# Interface edits in an antibody Fv against a bacterial four-helix bundle protein

The starting design was an antibody Fv modelled against the helices of a bacterial four-helix bundle protein. None of the binders was made or assayed; all structures and binding effects were computed.

Target: MKENVIKGKSFEFAVRIINLYKYLNTNKKELILSKQILRSGTSIGANVEEAIAGQSKKDFVAKLSISLKEAKETHYWLRLLSRCEYIDEQMFNSIINDCDEIIVILTRILQTSRKNGN

Starting design: VH: EVTLKESGPALVKPTQTLTLTCTFSGFSLPLSKIAVGWIRQPPGKALEWLANIFGSNTKLYNPSLKNRLTISKDTSKNQVVLTMTNMDPVDTATYYCARTVSRAFSVWGQGTMVTVSS VL: DIQMTQSPSSLSASVGDRVTITCLASEDDPFYVAWYQQKPGKAPKLLIYATSNLQSGVPSRFSGSGSGTDYTLTISSLQPEDFATYYCQQFSRLIFTFGGGTKVEIK

Predicted structure:
């Protein structure tokens, strides 16, 4: 089921974001935007975990909605980092594609959950 | 660098199923980083998106065609396969596969012309 | 339904002209208009992604802008190799949608 896919994908994305954070700190001396993307990018998976652990469909939808918002915020930070040349095109294209897939998965799950009456 | 090439029949009879293959090359390509879309273009007409598949097998279909389309990955062959059922002469077009990055189609195959006629 | 209304459908211009092509999105799903160039018999080539980002290897005379529902591609000084058909594209609500195309021809 898609819950297993999003759990694994969001965890691996969080690992990528932590590595990006380290790169920005060490190689670019960027210490402020990196904290913003760290928070939003790792919160995606944290909210997925809370959604899966929840006892009701309403709690599940609420937590996944938060996860989707965090994914969209992370997408914004990636675009800023690329525009301001903190990350190169290859790095940006790789990370943004993972972020986009997470957004697609979350959107599909939420569409299905809302359509089915909760 | 990823390169893409379409392959499939040049001629299909009405009602038959079209099977198209997009072969991407890059011996060490990470599957989770490759999203691929299919786009067609009837002679002299605009581009029309058909389907997309992401690295974790998340799939998107053009809603106007979704009952006719199936997209899949064959990871052992570095291929993405599109099938389209119940072909009709109006489906005559050049069919492209393209890598999807940042919600755009960044690298395109050369295209393959498919004619649907008796 | 999601639509991209591209205008004009064709235009005639001379080398050196400033050319502007417009796309109207049917939804206010910001920031993800891409622009493509296609020459006869060739696959499309990505010019602009995320509304205003120039794809690597694309000449700086190409630029993209826009917000909300209104997006433009501008060619600041048209060159002989720029006579082609141009397409806009968005991704909204999990659907990729192309505009109808703009053919740029020699005046």
């Amino acid at each position: 089921m898609k819950e297993n896919v999003i759990k694994g994908k969001s965890f691996e994305f969080a690992v990528r974001i932590i590595n990006l954070y380290k790169y920005l700190n060490t190689n670019k001396k960027e210490l402020i935007l990196s904290k913003q993307i760290l928070r939003s990018g790792t919160s995606i998976g944290a909210n997925v975990e809370e959604a899966i652990a929840g006892q009701s469909k309403k709690d599940f939808v609420a937590k996944l909605s938060i996860s989707l918002k965090e994914a969209k915020e992370t997408h914004y930070w990636l675009r800023l980092l690329s525009r301001c040349e903190y990350i190169d095109e290859q790095m940006f294209n790789s990370i943004i594609n993972d972020c986009d897939e997470i957004i697609v998965i979350l959107t599909r799950i939420l569409q299905t959950s809302r359509k089915n009456g909760n | 660098e990823v390169t893409l090439k379409e392959s499939g029949p040049a001629l299909v009879k009405p009602t038959q199923t079209l099977t198209l293959t997009c072969t991407f090359s890059g011996f060490s390509l990470p599957l989770s980083k490759i999203a691929v879309g299919w786009i067609r273009q009837p002679p002299g007409k605009a581009l029309e998106w058909l389907a997309n598949i992401f690295g974790s097998n998340t799939k998107l279909y053009n809603p106007s065609l979704k009952n006719r389309l199936t997209i899949s990955k064959d990871t052992s062959k570095n291929q993405v396969v599109l099938t389209m059922t119940n072909m009709d002469p109006v489906d005559t077009a050049t069919y492209y596969c393209a890598r999807t990055v940042s919600r755009a189609f960044s690298v395109w195959g050369q295209g393959t012309m498919v004619t649907v006629s008796s | 339904d999601i639509q991209m209304t591209q205008s004009p459908s064709s235009l005639s211009a001379s080398v050196g002209d400033r050319v502007t092509i417009t796309c109207l999105a049917s939804e206010d799903d910001p920031f993800y208009v891409a622009w493509y160039q296609q020459k006869p018999g060739k696959a499309p080539k990505l010019l602009i992604y995320a509304t205003s980002n120039l794809q690597s290897g694309v000449p700086s005379r190409f630029s993209g802008s826009g917000s909300g529902t209104d997006y433009t591609l501008t060619i600041s000084s048209l060159q002989p190799e720029d006579f082609a058909t141009y397409y806009c594209q968005q991704f909204s609500r999990l659907i990729f949608t192309f505009g109808g195309g703009t053919k740029v021809e020699i005046k």

Heavy- and light-chain residues carry the prefixes H: and L:, and target residues carry none. Numbering is sequential along each chain.

In CDR-H2, H:S56 and H:T58 hydrogen-bonded to E101, H:K59 made a backbone hydrogen bond to R108, and H:F54 and H:L60 rested on V104. CDR-H3 met N93, N97 and D100. The light chain reached H75, R79 and R83 and placed L:L94 beside V104.

## Round 1: L:S52I

L:S52 in CDR-L2, which had no stable target contact, became isoleucine. Predicted binding was essentially unchanged, and the start remained the running best. The isoleucine only grazed R83, probably too peripheral a contact to matter, and L:Y32 lost its hydrogen bond to H75.

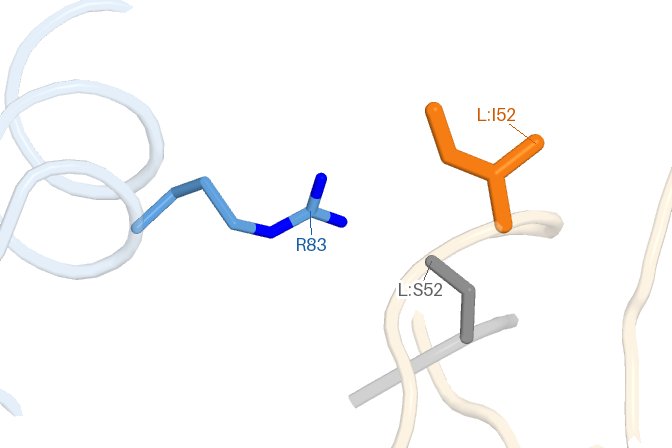
L:S52I beside R83, with the old side chain gray, the new one orange and the target residue blue. Here and below, any dashes link polar atoms that lie close in one sampled model; a bond that most other predictions lack is treated as absent in the text.

## Round 2: L:Y32D

Aspartate replaced L:Y32, a CDR-L1 residue that lay against H75 and R79 and hydrogen-bonded to both. The variant performed comparably in silico and was not kept. The aspartate formed a salt bridge with R79, which may have offset the lost tyrosine contacts.

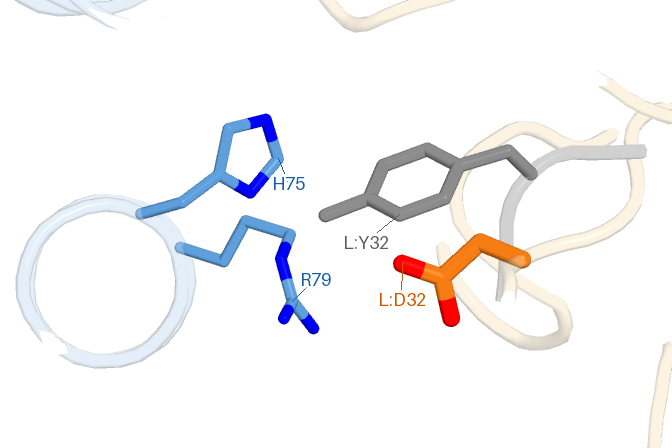
L:Y32D with target residues H75 and R79.

## Round 3: H:S102Y and L:N53E

H:S102 in CDR-H3, which skimmed F92, I96, N97 and D100, became tyrosine, while L:N53 in CDR-L2, hydrogen-bonded to R83, became glutamate. The calculation showed no clear preference, so the start stood.

The tyrosine settled against H75, R79, F92 and I96, and the glutamate formed a salt bridge with R83. These gains were perhaps cancelled as H:F54 left V104 and L:Y32 lost its hydrogen bond to H75.

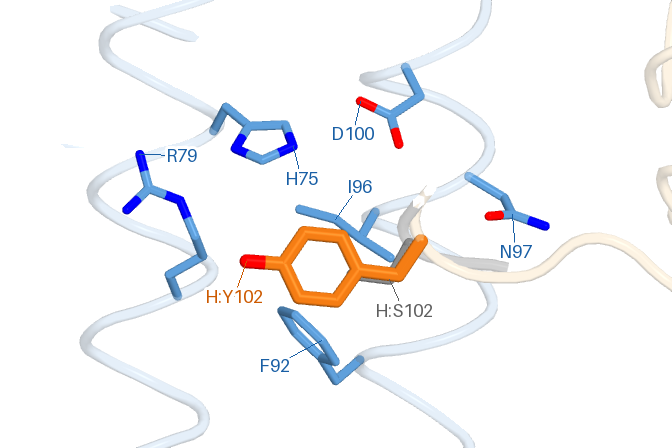
H:S102Y among H75, R79, F92 and I96.

## Round 4: H:S56G and L:F31D

Glycine replaced H:S56, which bonded to E101 through both backbone and side chain, and aspartate replaced L:F31, which brushed R79 from CDR-L1. The pair was predicted to improve binding and became the running best.

H:G56 kept the backbone bond, H:T58 gained its own to E101, and L:D31 made no lasting contact. Glycine may have let CDR-H2 sit closer to the helix, although neither edit was tried alone.

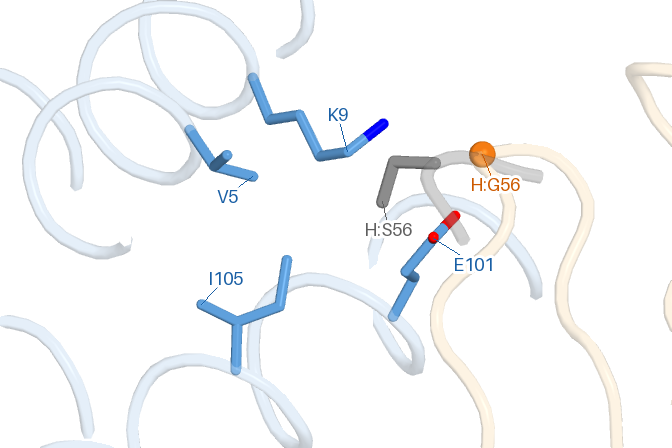
H:S56G near V5, K9, E101 and I105.

## Round 5: H:V101T and H:S102H

In CDR-H3, H:V101, resting on N93, became threonine, and H:S102, now against I96, became histidine. Predicted binding stayed about level, and neither edit was retained.

The threonine still met N93. The histidine contacted H75, R79, F92 and I96, but L:Y32 lost its hydrogen bonds to H75 and R79. As in round 3, a ring here seemed to compete with the light chain for the same surface.

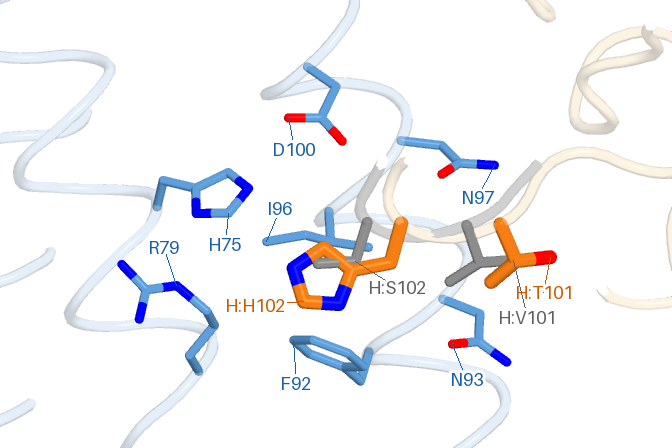
H:V101T and H:S102H with H75, R79, F92, N93 and I96.

## Round 6: H:R103S and L:L94F

H:R103 in CDR-H3, packed against D100 and salt-bridged to it, became serine. L:L94 in CDR-L3, lying across V104, T107 and R108, became phenylalanine. The calculation strongly disfavored the pair.

The serine scarcely reached D100. The phenylalanine kept leucine's contacts and added Q111, but H:L60 came off V104. Lost packing at D100, crowding by the ring, or both could have been responsible.

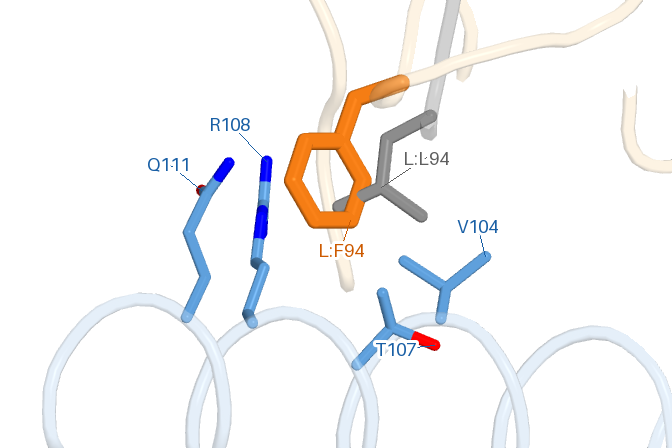
L:L94F with V104, T107, R108 and Q111.

## Round 7: H:G56D

H:G56, with its backbone hydrogen bond to E101, was changed to aspartate. Predicted binding was sharply reduced, and glycine stayed. No reliable pose emerged, so the new contacts were unknown. A carboxylate here would plausibly repel E101 and crowd the loop's approach.

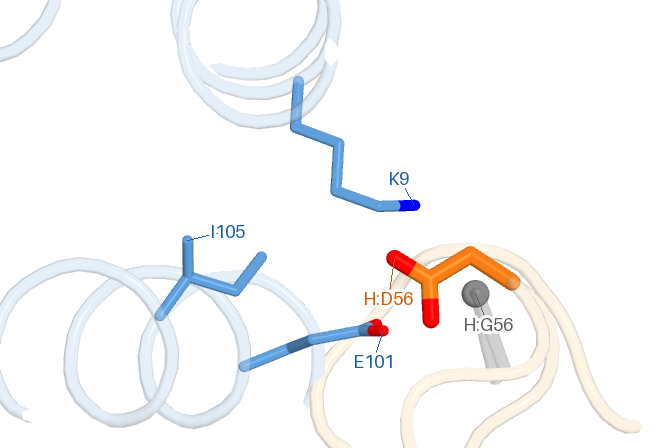
H:G56D laid onto the earlier design's pose, near K9, E101 and I105.

## Round 8: H:T58H and L:Y32E

Histidine replaced H:T58, which hydrogen-bonded to E101 and lay against it and I105. Glutamate replaced L:Y32 at H75 and R79. The variant underperformed in silico.

The histidine added contact with V104 but lacked threonine's side-chain bond to E101, and backbone bonds from H:K59 to R108 and H:T100 to N97 disappeared. The glutamate paired with R79 as the tolerated aspartate had, making H:T58H the likelier, though unproven, cause.

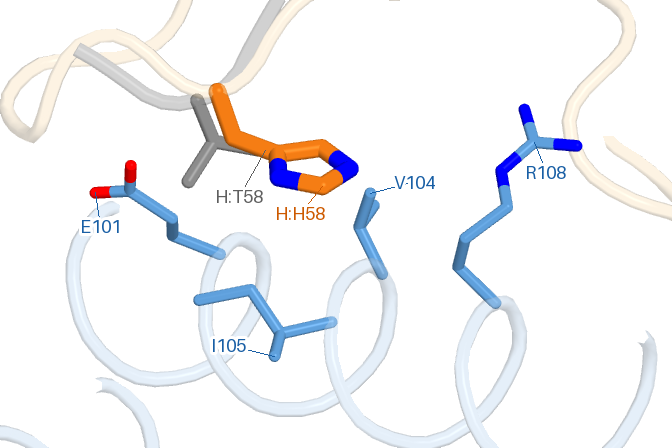
H:T58H with E101, V104, I105 and R108.

## Round 9: L:Y32W and L:L94D

L:Y32, on H75 and R79, became tryptophan, and L:L94, on V104, T107 and R108, became aspartate. Together they were predicted to impair binding.

The tryptophan retained only packing against H75, and the aspartate lost R108 despite their opposite charges. Placing a carboxylate against nonpolar V104 was probably costly, but either edit could have contributed.

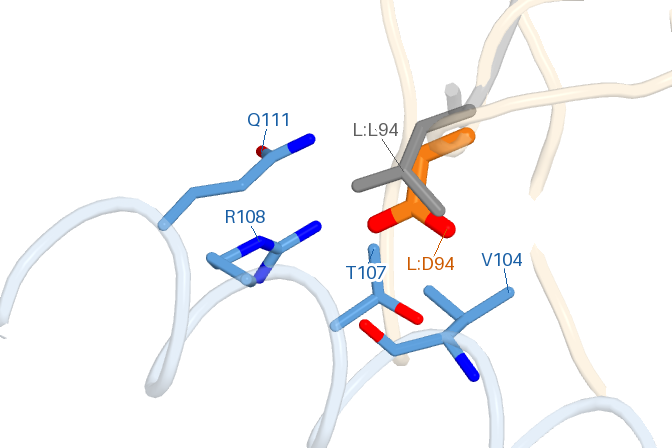
L:L94D beside V104, T107, R108 and Q111.

## Round 10: H:G55T and L:L94Q

Threonine replaced H:G55, in marginal contact with E101 from CDR-H2, and glutamine replaced L:L94 on the V104 patch. The combination was disfavored by the calculation.

The threonine hydrogen-bonded to E101 and the glutamine to the backbone of V104, but leucine's packing was gone. Polar groups must shed water to form such bonds, so these may have repaid little of that loss. Removing glycine could also have strained the loop.

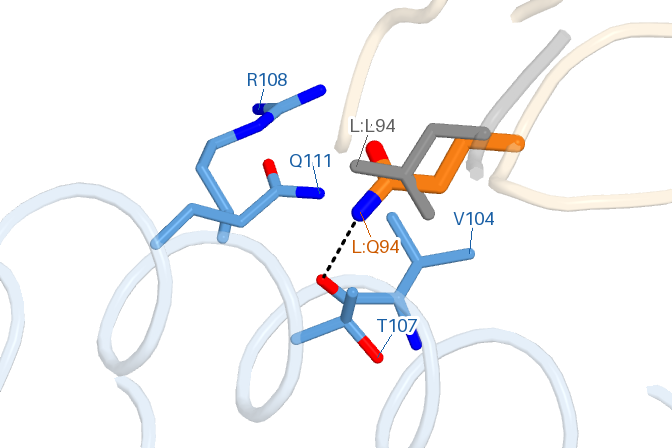
L:L94Q near V104, T107, R108 and Q111.

## Round 11: H:L29E and H:S102A

H:L29 in CDR-H1, lightly touching Q90 and S94, became glutamate, and H:S102, against I96, became alanine. This variant outperformed the running best in silico, and both edits were carried forward.

The glutamate only brushed Q90 and the alanine stayed on I96, so their contacts did not explain the gain. Alanine may have suited its nonpolar neighbor, or glutamate an exposed edge.

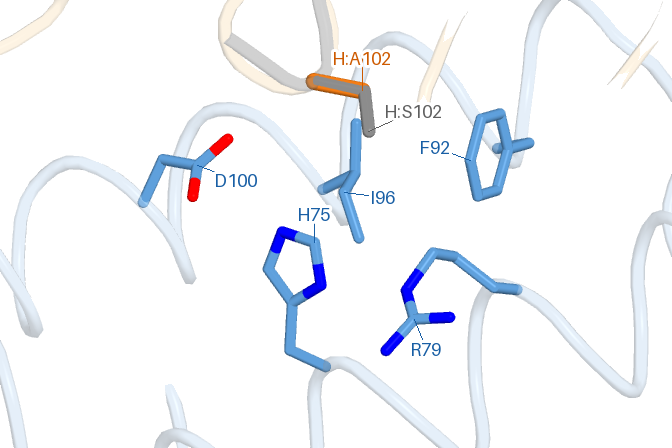
H:S102A with H75, R79, F92, I96 and D100.

## Round 12: H:F54K and L:L94H

Lysine replaced H:F54, which covered E101 and V104, and histidine replaced L:L94 at V104, T107 and R108. Predicted binding was greatly reduced.

The lysine formed a salt bridge with D100 but left V104, as did L:F91. The histidine met I103, V104 and T107, hydrogen-bonding to the last, but lost R108. The new polar contacts apparently could not replace hydrophobic cover around V104, though each edit's share was unresolved.

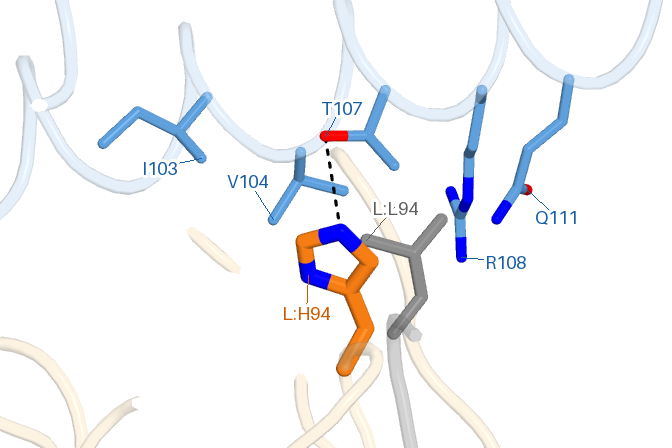
L:L94H with I103, V104, T107, R108 and Q111.

## Round 13: H:K33Q and L:Y32H

H:K33 in CDR-H1, at the fringe of N97 and D98, became glutamine, and L:Y32, bonded to H75 and R79, became histidine. The variant roughly matched the running best in silico and was set aside.

H:Q33 hydrogen-bonded to S94 and made a backbone bond to N97, while L:H32 hardly reached H75 or R79. Tyrosine's hydrogen bonds again appeared dispensable.

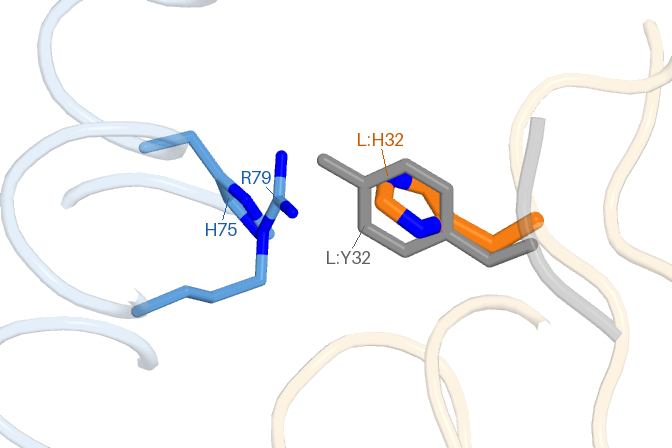
L:Y32H beside H75 and R79.

## Round 14: H:R103L

Leucine replaced H:R103, which lay against D100 and formed a salt bridge with it. The edit was favored by the calculation and joined the running best.

The leucine still packed against D100, and both it and H:A102 formed backbone hydrogen bonds to that residue, although H:A102 left I96. Leucine may have preserved packing that serine could not supply in round 6, while letting the loop backbone engage the carboxylate.

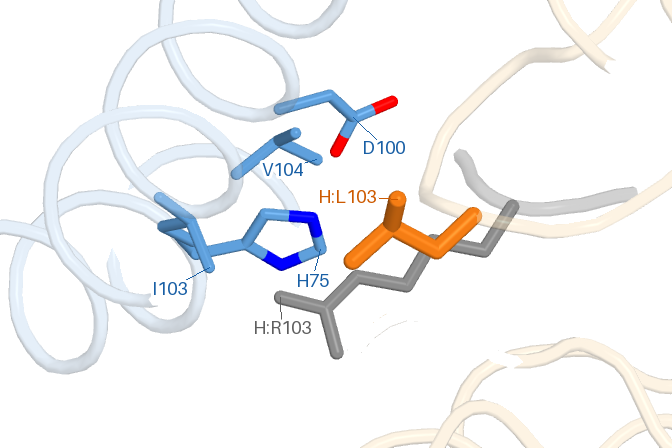
H:R103L among H75, D100, I103 and V104.

## Round 15: H:I34L and L:D31P

H:I34 in CDR-H1, grazing N97, became leucine, and L:D31, by now salt-bridged to K72, became proline. Predicted binding was little changed, and the running best stood.

The leucine remained marginal, and the proline had no persistent contact. L:D29 took over the pairing with K72, which probably compensated.

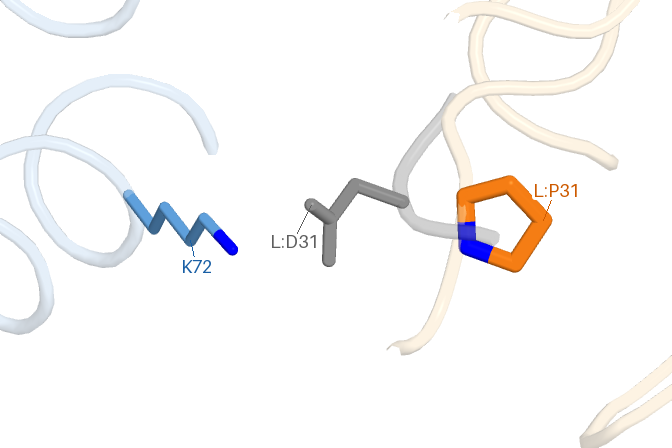
L:D31P near K72.

## Round 16: H:L60G and L:Y32P

Glycine replaced H:L60, which rested on V104, and proline replaced L:Y32, which now simply leaned on H75. The pair was predicted to impair binding and was dropped.

The glycine only skimmed R108, and the proline made no stable contact. Uncovering V104 was a plausible cause, though proline might also have distorted CDR-L1.

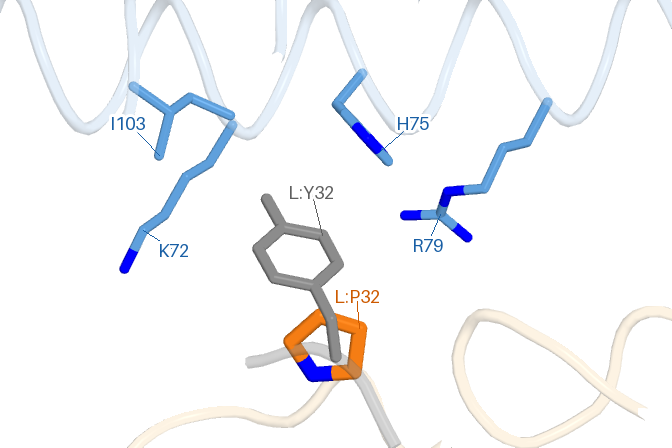
L:Y32P with K72, H75, R79 and I103.

## The final design: H:L29E, H:S56G, H:S102A, H:R103L and L:F31D

The round 14 variant was the overall best, with predicted binding far improved over the start and a confidently modelled interface.

Final design: VH: EVTLKESGPALVKPTQTLTLTCTFSGFSEPLSKIAVGWIRQPPGKALEWLANIFGGNTKLYNPSLKNRLTISKDTSKNQVVLTMTNMDPVDTATYYCARTVALAFSVWGQGTMVTVSS VL: DIQMTQSPSSLSASVGDRVTITCLASEDDPDYVAWYQQKPGKAPKLLIYATSNLQSGVPSRFSGSGSGTDYTLTISSLQPEDFATYYCQQFSRLIFTFGGGTKVEIK

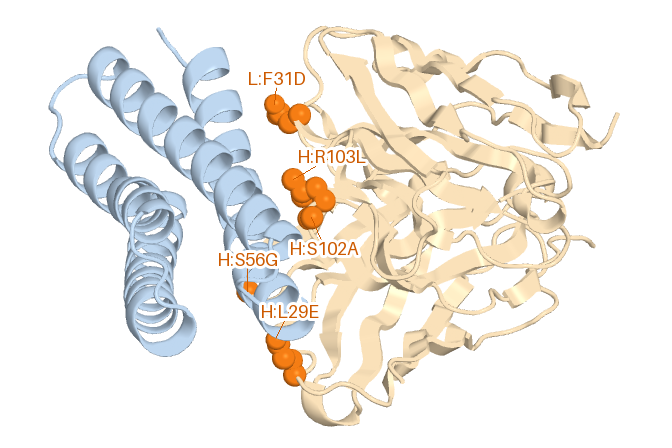
The final complex, with the target pale blue, the binder pale orange and side chains differing from the start as orange spheres.

## What the predictions favored

The predictions favored hydrophobic cover around V104, supplied by H:F54, H:L60, L:F91 and L:L94. Every variant that replaced one of these underperformed, although each carried a second edit.

Acidic E101 and D100 were best met by hydrogen bonds from uncharged residues: glycine at H:56 and threonine at H:58 for E101, and alanine at H:102 and leucine at H:103 for D100. Only the leucine's benefit was isolated. The edges appeared more tolerant, with H:E29 bonding to S94, a CDR-L1 aspartate pairing with K72, and L:32 accepting tyrosine, aspartate or histidine.

The calculation gave no net reward to designs with larger rings at H:102. It argued against aspartate at H:56 and, less directly, against histidine at H:58, serine at H:103, and trading the packing around V104 for polar or charged contacts.